# Antibody mutations against a Spirosoma WYL domain-containing protein

Target, a WYL domain-containing protein from Spirosoma: MQANITRPDEAVFIDQNKFDQLPFAIQLGALQLWGLKFTCYQHENQLRELYHFNEFFARIEYDEKGQPSSVRTHSAIQLIDFLPGELN

Starting Fv, numbered sequentially along each chain: VH: QVHLVQSGSELKKPGASVKVSCKASGYTFTYYVIKWVRQAPGQGLEWMGWILFGLGIPAYAQGFTGRFVFSLDTSVDTAFLEISSLKTEDTGIYYCATSIQTRGGGGGGAPEEFYVWGRGTLVTVSS VL: QSVLTQPPSASGTPGQSVNISCSGSSSNIGRLFVYWYQQLPGTAPKLLIYRNDKRPSGVPDRFSGSKSDTSASLAISGLRSEDEADYYCATDDIFVNSDLFGGGTKLTVL

This is the structural model for those sequences.
Amino acid sequence: MQANITRPDEAVFIDQNKFDQLPFAIQLGALQLWGLKFTCYQHENQLRELYHFNEFFARIEYDEKGQPSSVRTHSAIQLIDFLPGELN
Amino acid sequence: QVHLVQSGSELKKPGASVKVSCKASGYTFTYYVIKWVRQAPGQGLEWMGWILFGLGIPAYAQGFTGRFVFSLDTSVDTAFLEISSLKTEDTGIYYCATSIQTRGGGGGGAPEEFYVWGRGTLVTVSS
Amino acid sequence: QSVLTQPPSASGTPGQSVNISCSGSSSNIGRLFVYWYQQLPGTAPKLLIYRNDKRPSGVPDRFSGSKSDTSASLAISGLRSEDEADYYCATDDIFVNSDLFGGGTKLTVL
């Protein structure tokens, strides 16, 4: 049995494949406004933020000037593979 | 309603180990963060690190990369903090905490955020 | 050791207002969200302010937060005796070398 606290996140629901096709500014805005921030960390002196969004994960990467420079999406299996190495 | 229930106080001798539990209930999310915080007697709060619940990926703050291990048992929705080779300076209250982000019934607006803290587990290390 | 600096104490009388400061740097408060926690004697901390200036449900509006440049402030208006507690500022937990709590401020009322 699934329990939703309120209405589901239908306004922001989008699968990973369709999300990957969105323009960068839209991806960034969606994550910053409706993503569930999981954590953030530094890797190689660059800030990265990890979000849970719908049924996938997304990472915002920042450049040396502190500006968001890319968004990358991941499955849970992909995170388990690489994230421990980045958190060291 | 989300609750974090921590195990009871512990009295240990130097050199022993302790394992503190933090059971989560009332969550509707599969993935979330459990954070661990230490408070030595009469002192302030100190982040120890966190573990990604559901994924089992820990991260440790500076100074907590040795004798401190975070782990999970997802079958009972429980996070653990294990401290090995206990020292008297490990004496203190150990809290687990998590942030909760909800989208209330009123909207598609930004999520409301709040933190739930366990009551804390007192660990006393004394010879 | 804390890199967020708070005054160790603050005081006021019932009905007054008080501000508790939190000084940091461009690598923390200057780029990251600030949180405030209240710790009543003998209890676990409780979130008071999140994301610089937002209140969770159930926190009275006499508590307010603000941030300017590399400093943050918690304002408490209409002081009451039950506000006597320790108050901690914190940043988001993304620094490579450590998480950041301020050293805490003990507020005394009257």

All structures and binding effects here were computed and would need experiments to confirm them.

## VH F53I + VL D93N + VL I94V

Basically, these mutations pushed predicted binding downward from the starting Fv, which remained the template, the best design so far. In CDR-H2, F53 had grazed target F38. In CDR-L3, D93 had brushed target T39 and C40, while I94 rested against target C40 and L47. The variant could not be placed reliably on the target, leaving the cause unresolved.

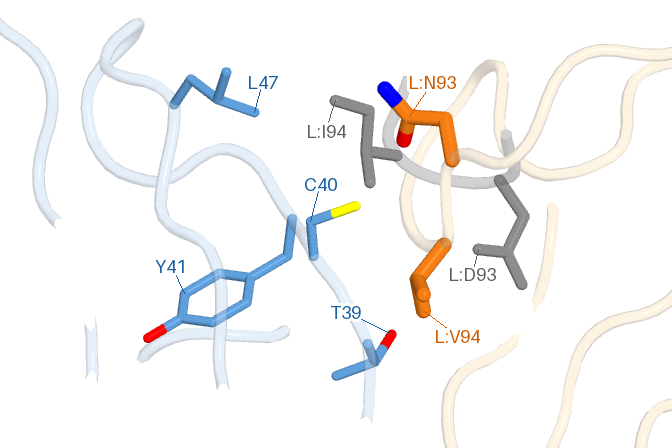
VL I94V and D93N laid onto the earlier pose, with old side chains gray, new ones orange and target T39, C40, Y41 and L47 blue. The close-ups each come from a single predicted structure, whose polar contacts are dashed; the discussion ignores those that don't recur across predictions.

## VH L52E + VH R103T + VH G104H

Bottom line on this trio: much poorer predicted binding. L52 in CDR-H2 had lain against target F38. In CDR-H3, R103 had contacted target W34 and hydrogen-bonded to its backbone, while G104 had no lasting contact. No dependable binding mode emerged. Placing a charge beside an aromatic ring and removing the long arginine were both plausible costs.

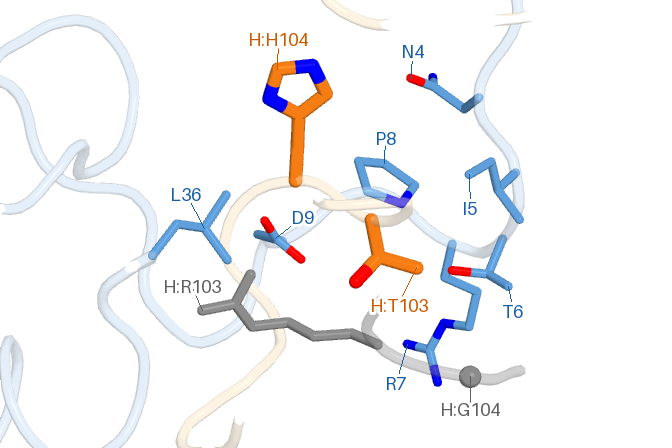
VH R103T and G104H laid onto the earlier pose, near target N4 through D9 and L36.

## VH L52Y + VL V96T

The L52Y + V96T variant was predicted to be a far weaker binder than the template, and its position was uncertain. VH L52 had met target F38, and V96 in CDR-L3 had met target Q42. Tyrosine, like glutamate before it, may have fitted poorly in place of a compact, nonpolar leucine, although neither was tested alone.

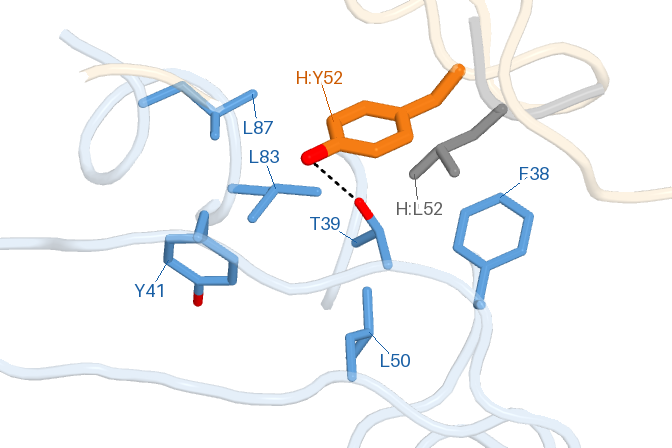
VH L52Y with target F38, T39, Y41, L50, L83 and L87.

## VH V33L + VH A110W

Basically, this pair moved predicted binding upward, and the design became the template. In CDR-H1, V33 had contacted target F38, and the longer leucine reached T39 on the same strand as well. Position 110 in CDR-H3 made no consistent contact before or after. Leucine may have filled the space better, but the binding mode also shifted, and neither mutation could be credited separately.

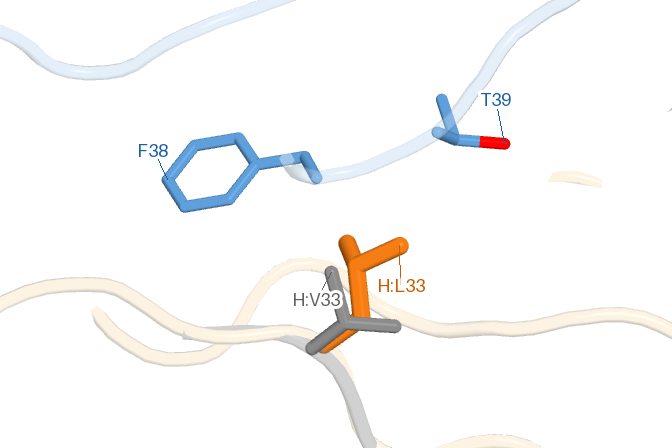
VH V33L beside target F38 and T39.

## VH Y31R + VH L55F + VL I94D

Bottom line on these mutations: a large predicted loss of binding. Y31 in CDR-H1 had nestled against target F38, H52 and F57, and L55 in CDR-H2 against target F57 and I80. VL I94 had only skimmed target T39 and C40. The new complex could not be modelled reliably. Charge and extra bulk may both have suited the largely nonpolar patch around target F57 poorly.

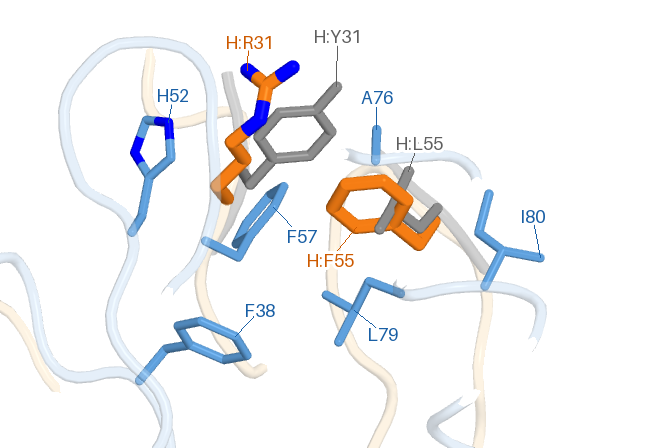
VH Y31R and L55F with target F38, H52, F57, A76, L79 and I80.

## VH Y31H + VH A59S

The Y31H + A59S variant was expected to bind much more weakly than the template. The model gave no trustworthy arrangement to compare with the old one, where VH Y31 met target F38, H52 and F57, and A59 in CDR-H2 met target L87. Both replacements were more polar, which probably disfavored burial against these surfaces.

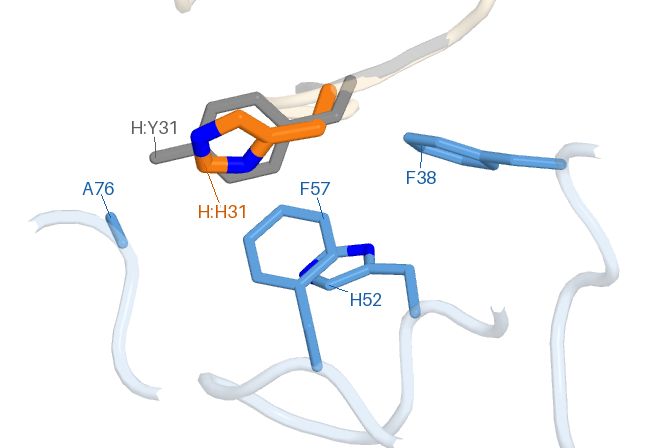
VH Y31H near target F38, H52, F57 and A76.

## VH F29Y + VH I100L

Basically, this pair moved predicted binding nowhere, and the template stayed. Tyrosine at position 29 in CDR-H1 leaned on target L36 as phenylalanine had. Neither isoleucine nor leucine at position 100 in CDR-H3 engaged the target consistently. The similar contacts matched the similar outcome, though opposing effects could have cancelled.

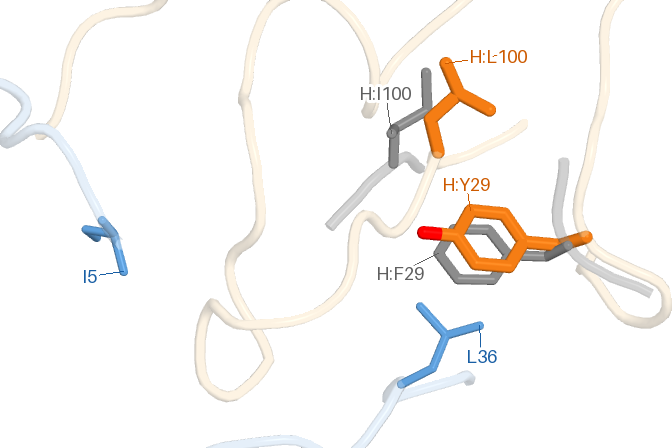
VH F29Y and I100L with target I5 and L36.

## VH F29L + VH L33P + VH A59T

Bottom line on this combination: sharply poorer computed binding, with no well-defined placement. VH F29 had covered target L36, VH L33 had met target F38 and T39, and VH A59 had met target L87. Proline restricts the backbone and lacks an amide hydrogen, so it may have distorted CDR-H1, but the lost ring or larger threonine could also have mattered.

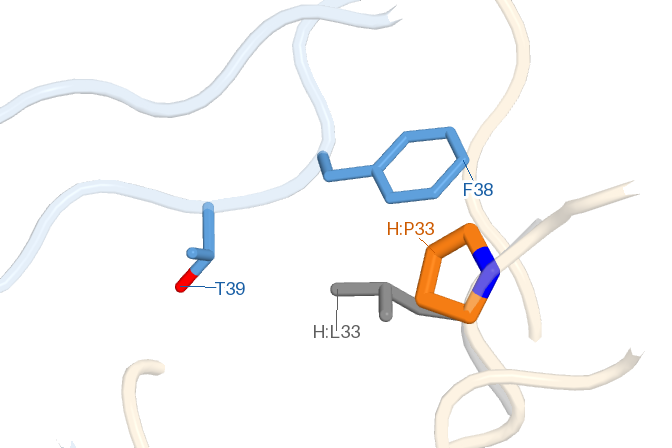
VH L33P beside target F38 and T39.

## VH L55F

The L55F variant was modelled as a far weaker binder than the template. Leucine had sat against F57 on a target strand and I80 on a target helix, whereas the variant found no convincing fit. This mutation was therefore sufficient alone for a large predicted loss. Both side chains are hydrophobic, which suggested that the larger, rigid ring was the problem.

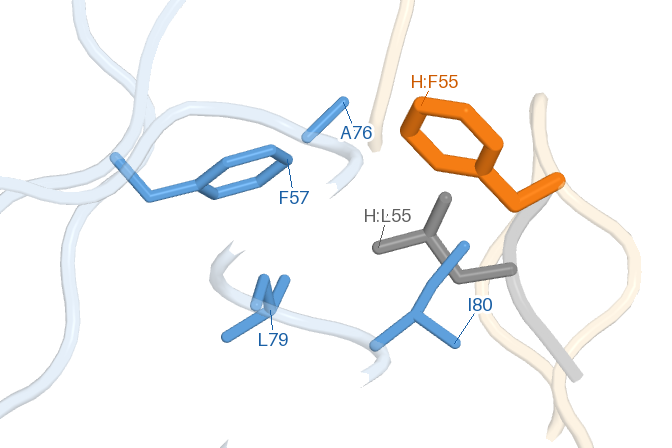
VH L55F with target F57, A76, L79 and I80.

## VH P58T + VH T102V + VL I94V

Basically, these mutations raised predicted binding, and all were carried into the new template. Position 58 in CDR-H2 still just brushed target L87. V102 in CDR-H3 contacted target N4, where threonine had held no contact. VL V94 lightly touched target C40, Y41, Q42 and L47, replacing faint contacts with T39 and C40.

Elsewhere, VH F29 gained target R7, VH I100 gained target I5, and VH Q101 settled against target K37. Engaging the target's N-terminal segment may have helped. VL I94V had also appeared in the weaker first design, so its own effect remained unknown.

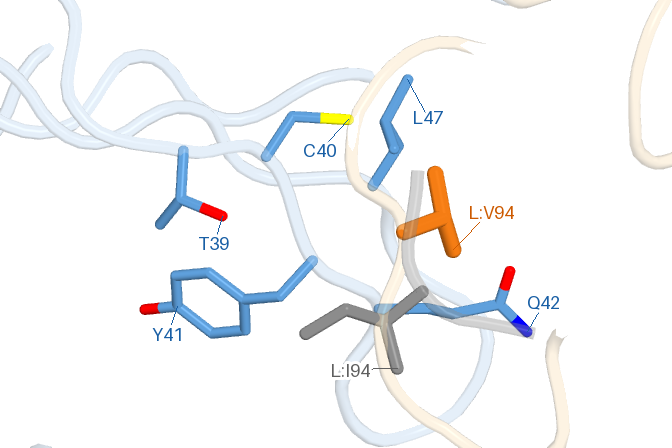
VL I94V with target T39, C40, Y41, Q42 and L47.

## VH I57V + VH Q101E + VL R31L

Bottom line on this set: much poorer predicted binding. Shortening I57 in CDR-H2 exchanged contacts with target L79 and I80 for P84, keeping L83. VH Q101 had hydrogen-bonded to the target K37 backbone, but glutamate only skimmed target G35, L36 and K37. In CDR-L1, R31L traded a hydrogen bond to target Q42 for contact with target L47.

The binder shifted, and VH I100 lost target I5. The missing hydrogen bonds and reduced helix coverage may all have contributed.

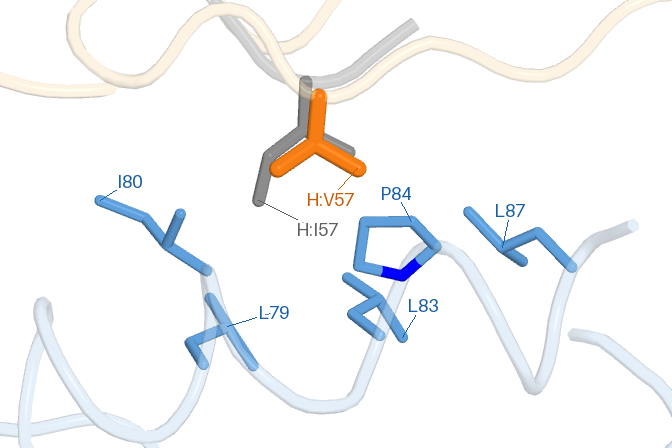
VH I57V beside target L79, I80, L83, P84 and L87.

## VL L32I + VL D93Y

The L32I + D93Y variant was predicted to bind far less well than the template. Position 32 in CDR-L1 kept its contact with target L47. VL D93 had hydrogen-bonded to target T39 and, backbone to backbone, to C40. Tyrosine instead spread over target C40, Y41, Q42 and L47 and hydrogen-bonded to Q42, while VL V94 took over the backbone bond.

VL R31 lost its bond to target Q42, VH I100 lost target I5, and VL R51 approached the similarly charged target K37. These changes apparently outweighed the wider contact and the relief of repulsion between VL D92 and target E49.

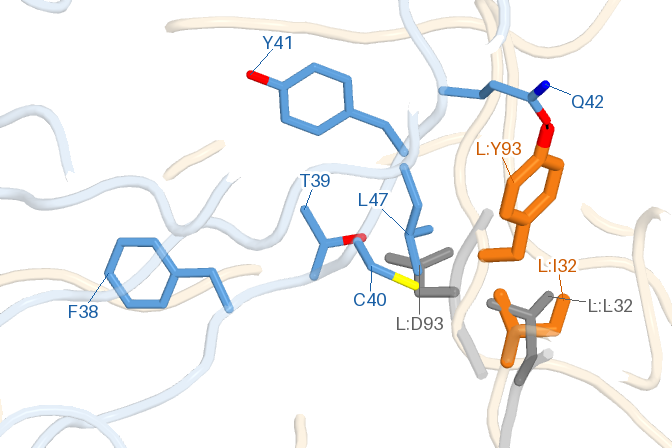
VL D93Y and L32I with target F38 through Q42 and L47.

## VH Y27N + VH L33F + VH R103F

Basically, this trio drove predicted binding steeply downward and left the binder's position unresolved. Y27 in CDR-H1 had made no stable contact, and VH L33 had met target F38. VH R103 had formed a salt bridge with target D9 and contacted target E10 and W34. Phenylalanine could not supply that charge, and at position 33 it may have been too bulky.

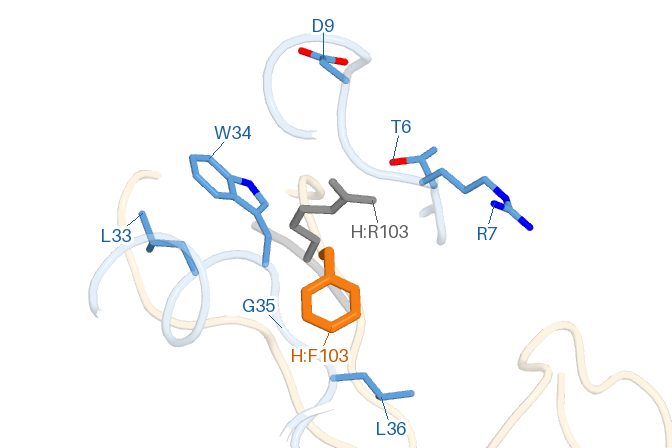
VH R103F near target T6, R7, D9 and L33 through L36.

## VH Y27F + VH Y31V + VL R31F

Bottom line on these substitutions: considerably poorer modelled binding. VH position 27 still lacked lasting contact. VH V31 retained target F57 but lost F38 and H52, and VL F31 replaced a hydrogen bond to target Q42 with contacts to target L47 and G66.

VH R103 regained its bond to the target W34 backbone, but VH F29 lost target R7 and VH P111 lost target L33. Valine's poor coverage of the aromatic patch was one likely cost.

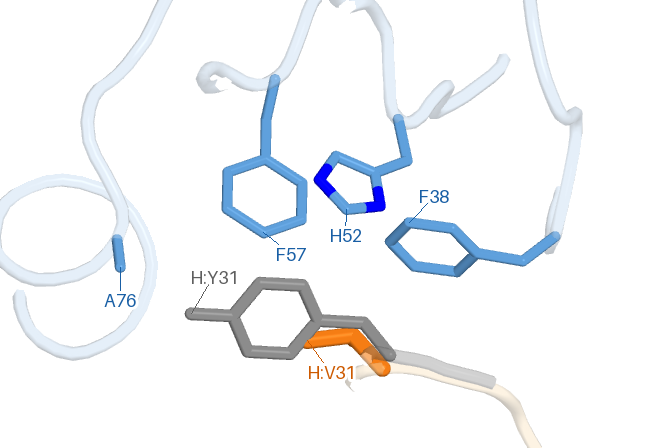
VH Y31V with target F38, H52, F57 and A76.

## VH F29Y

The F29Y variant was a stronger predicted binder than the template and replaced it. Phenylalanine had contacted target T6, R7 and L36, while tyrosine kept only L36, so the contacts did not explain the gain. The same mutation had made no clear difference alongside VH I100L on an earlier template, suggesting that its value depended on context.

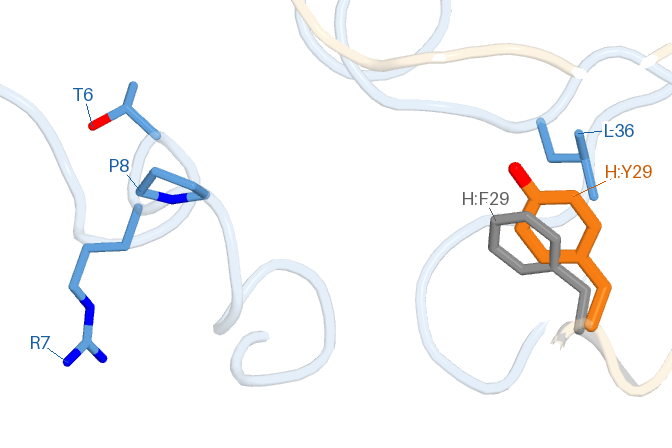
VH F29Y near target T6, R7, P8 and L36.

## VH Y31N

Basically, Y31N sent predicted binding far downward, and the template was retained. Tyrosine had pressed against target F38, H52 and F57, whereas the small, polar asparagine only grazed these and target L36. This single mutation pointed to a need for a broad ring, consistent with the losses in designs carrying arginine, histidine or valine here.

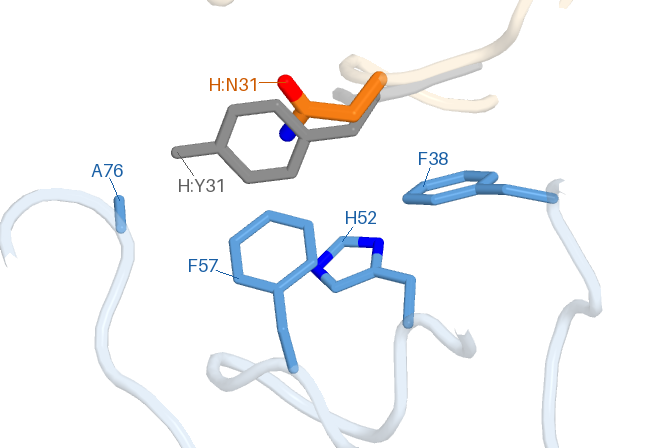
VH Y31N with target F38, H52, F57 and A76.

## The final design and what the target favored

The best design carried VH F29Y + V33L + P58T + T102V + A110W and VL I94V. It was predicted to bind far better than the starting Fv, with moderate confidence in its interface.

Final Fv: VH: QVHLVQSGSELKKPGASVKVSCKASGYTYTYYLIKWVRQAPGQGLEWMGWILFGLGITAYAQGFTGRFVFSLDTSVDTAFLEISSLKTEDTGIYYCATSIQVRGGGGGGWPEEFYVWGRGTLVTVSS VL: QSVLTQPPSASGTPGQSVNISCSGSSSNIGRLFVYWYQQLPGTAPKLLIYRNDKRPSGVPDRFSGSKSDTSASLAISGLRSEDEADYYCATDDVFVNSDLFGGGTKLTVL

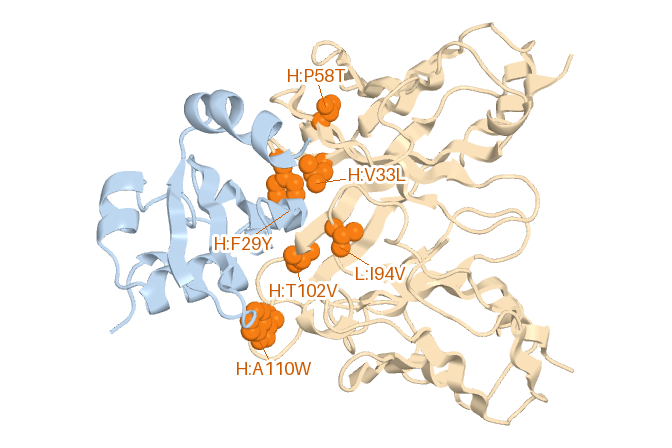
The final complex, with the target pale blue, the binder pale orange and side chains that differ from the start as orange spheres.

The predictions favored a close nonpolar fit around target F38, F57 and the helix bearing I80. The clearest preferences were tyrosine at VH 31 and leucine at VH 55. VH L33, L52 and I57 completed this surface, flanked by VH Y29 on target L36 and VH W50 on target T39 and L87. In the final model, VH W110 reached target Q32 and L33, and VH R103 rested on target W34.

The favored design also kept a hydrogen bond from VH Q101 to the target K37 backbone and a salt bridge from VL D92 to that lysine, despite the nearby negative charge of target E49. VL L32 and F95 covered target L47 and Y41, respectively.

Above all, the predictions argued against a small polar residue at VH 31 and phenylalanine at VH 55. Less directly, since other mutations came with them, they disfavored proline or phenylalanine at VH 33, glutamate or tyrosine at VH 52, and replacing VH Q101, VH R103, VL R31 or VL D93.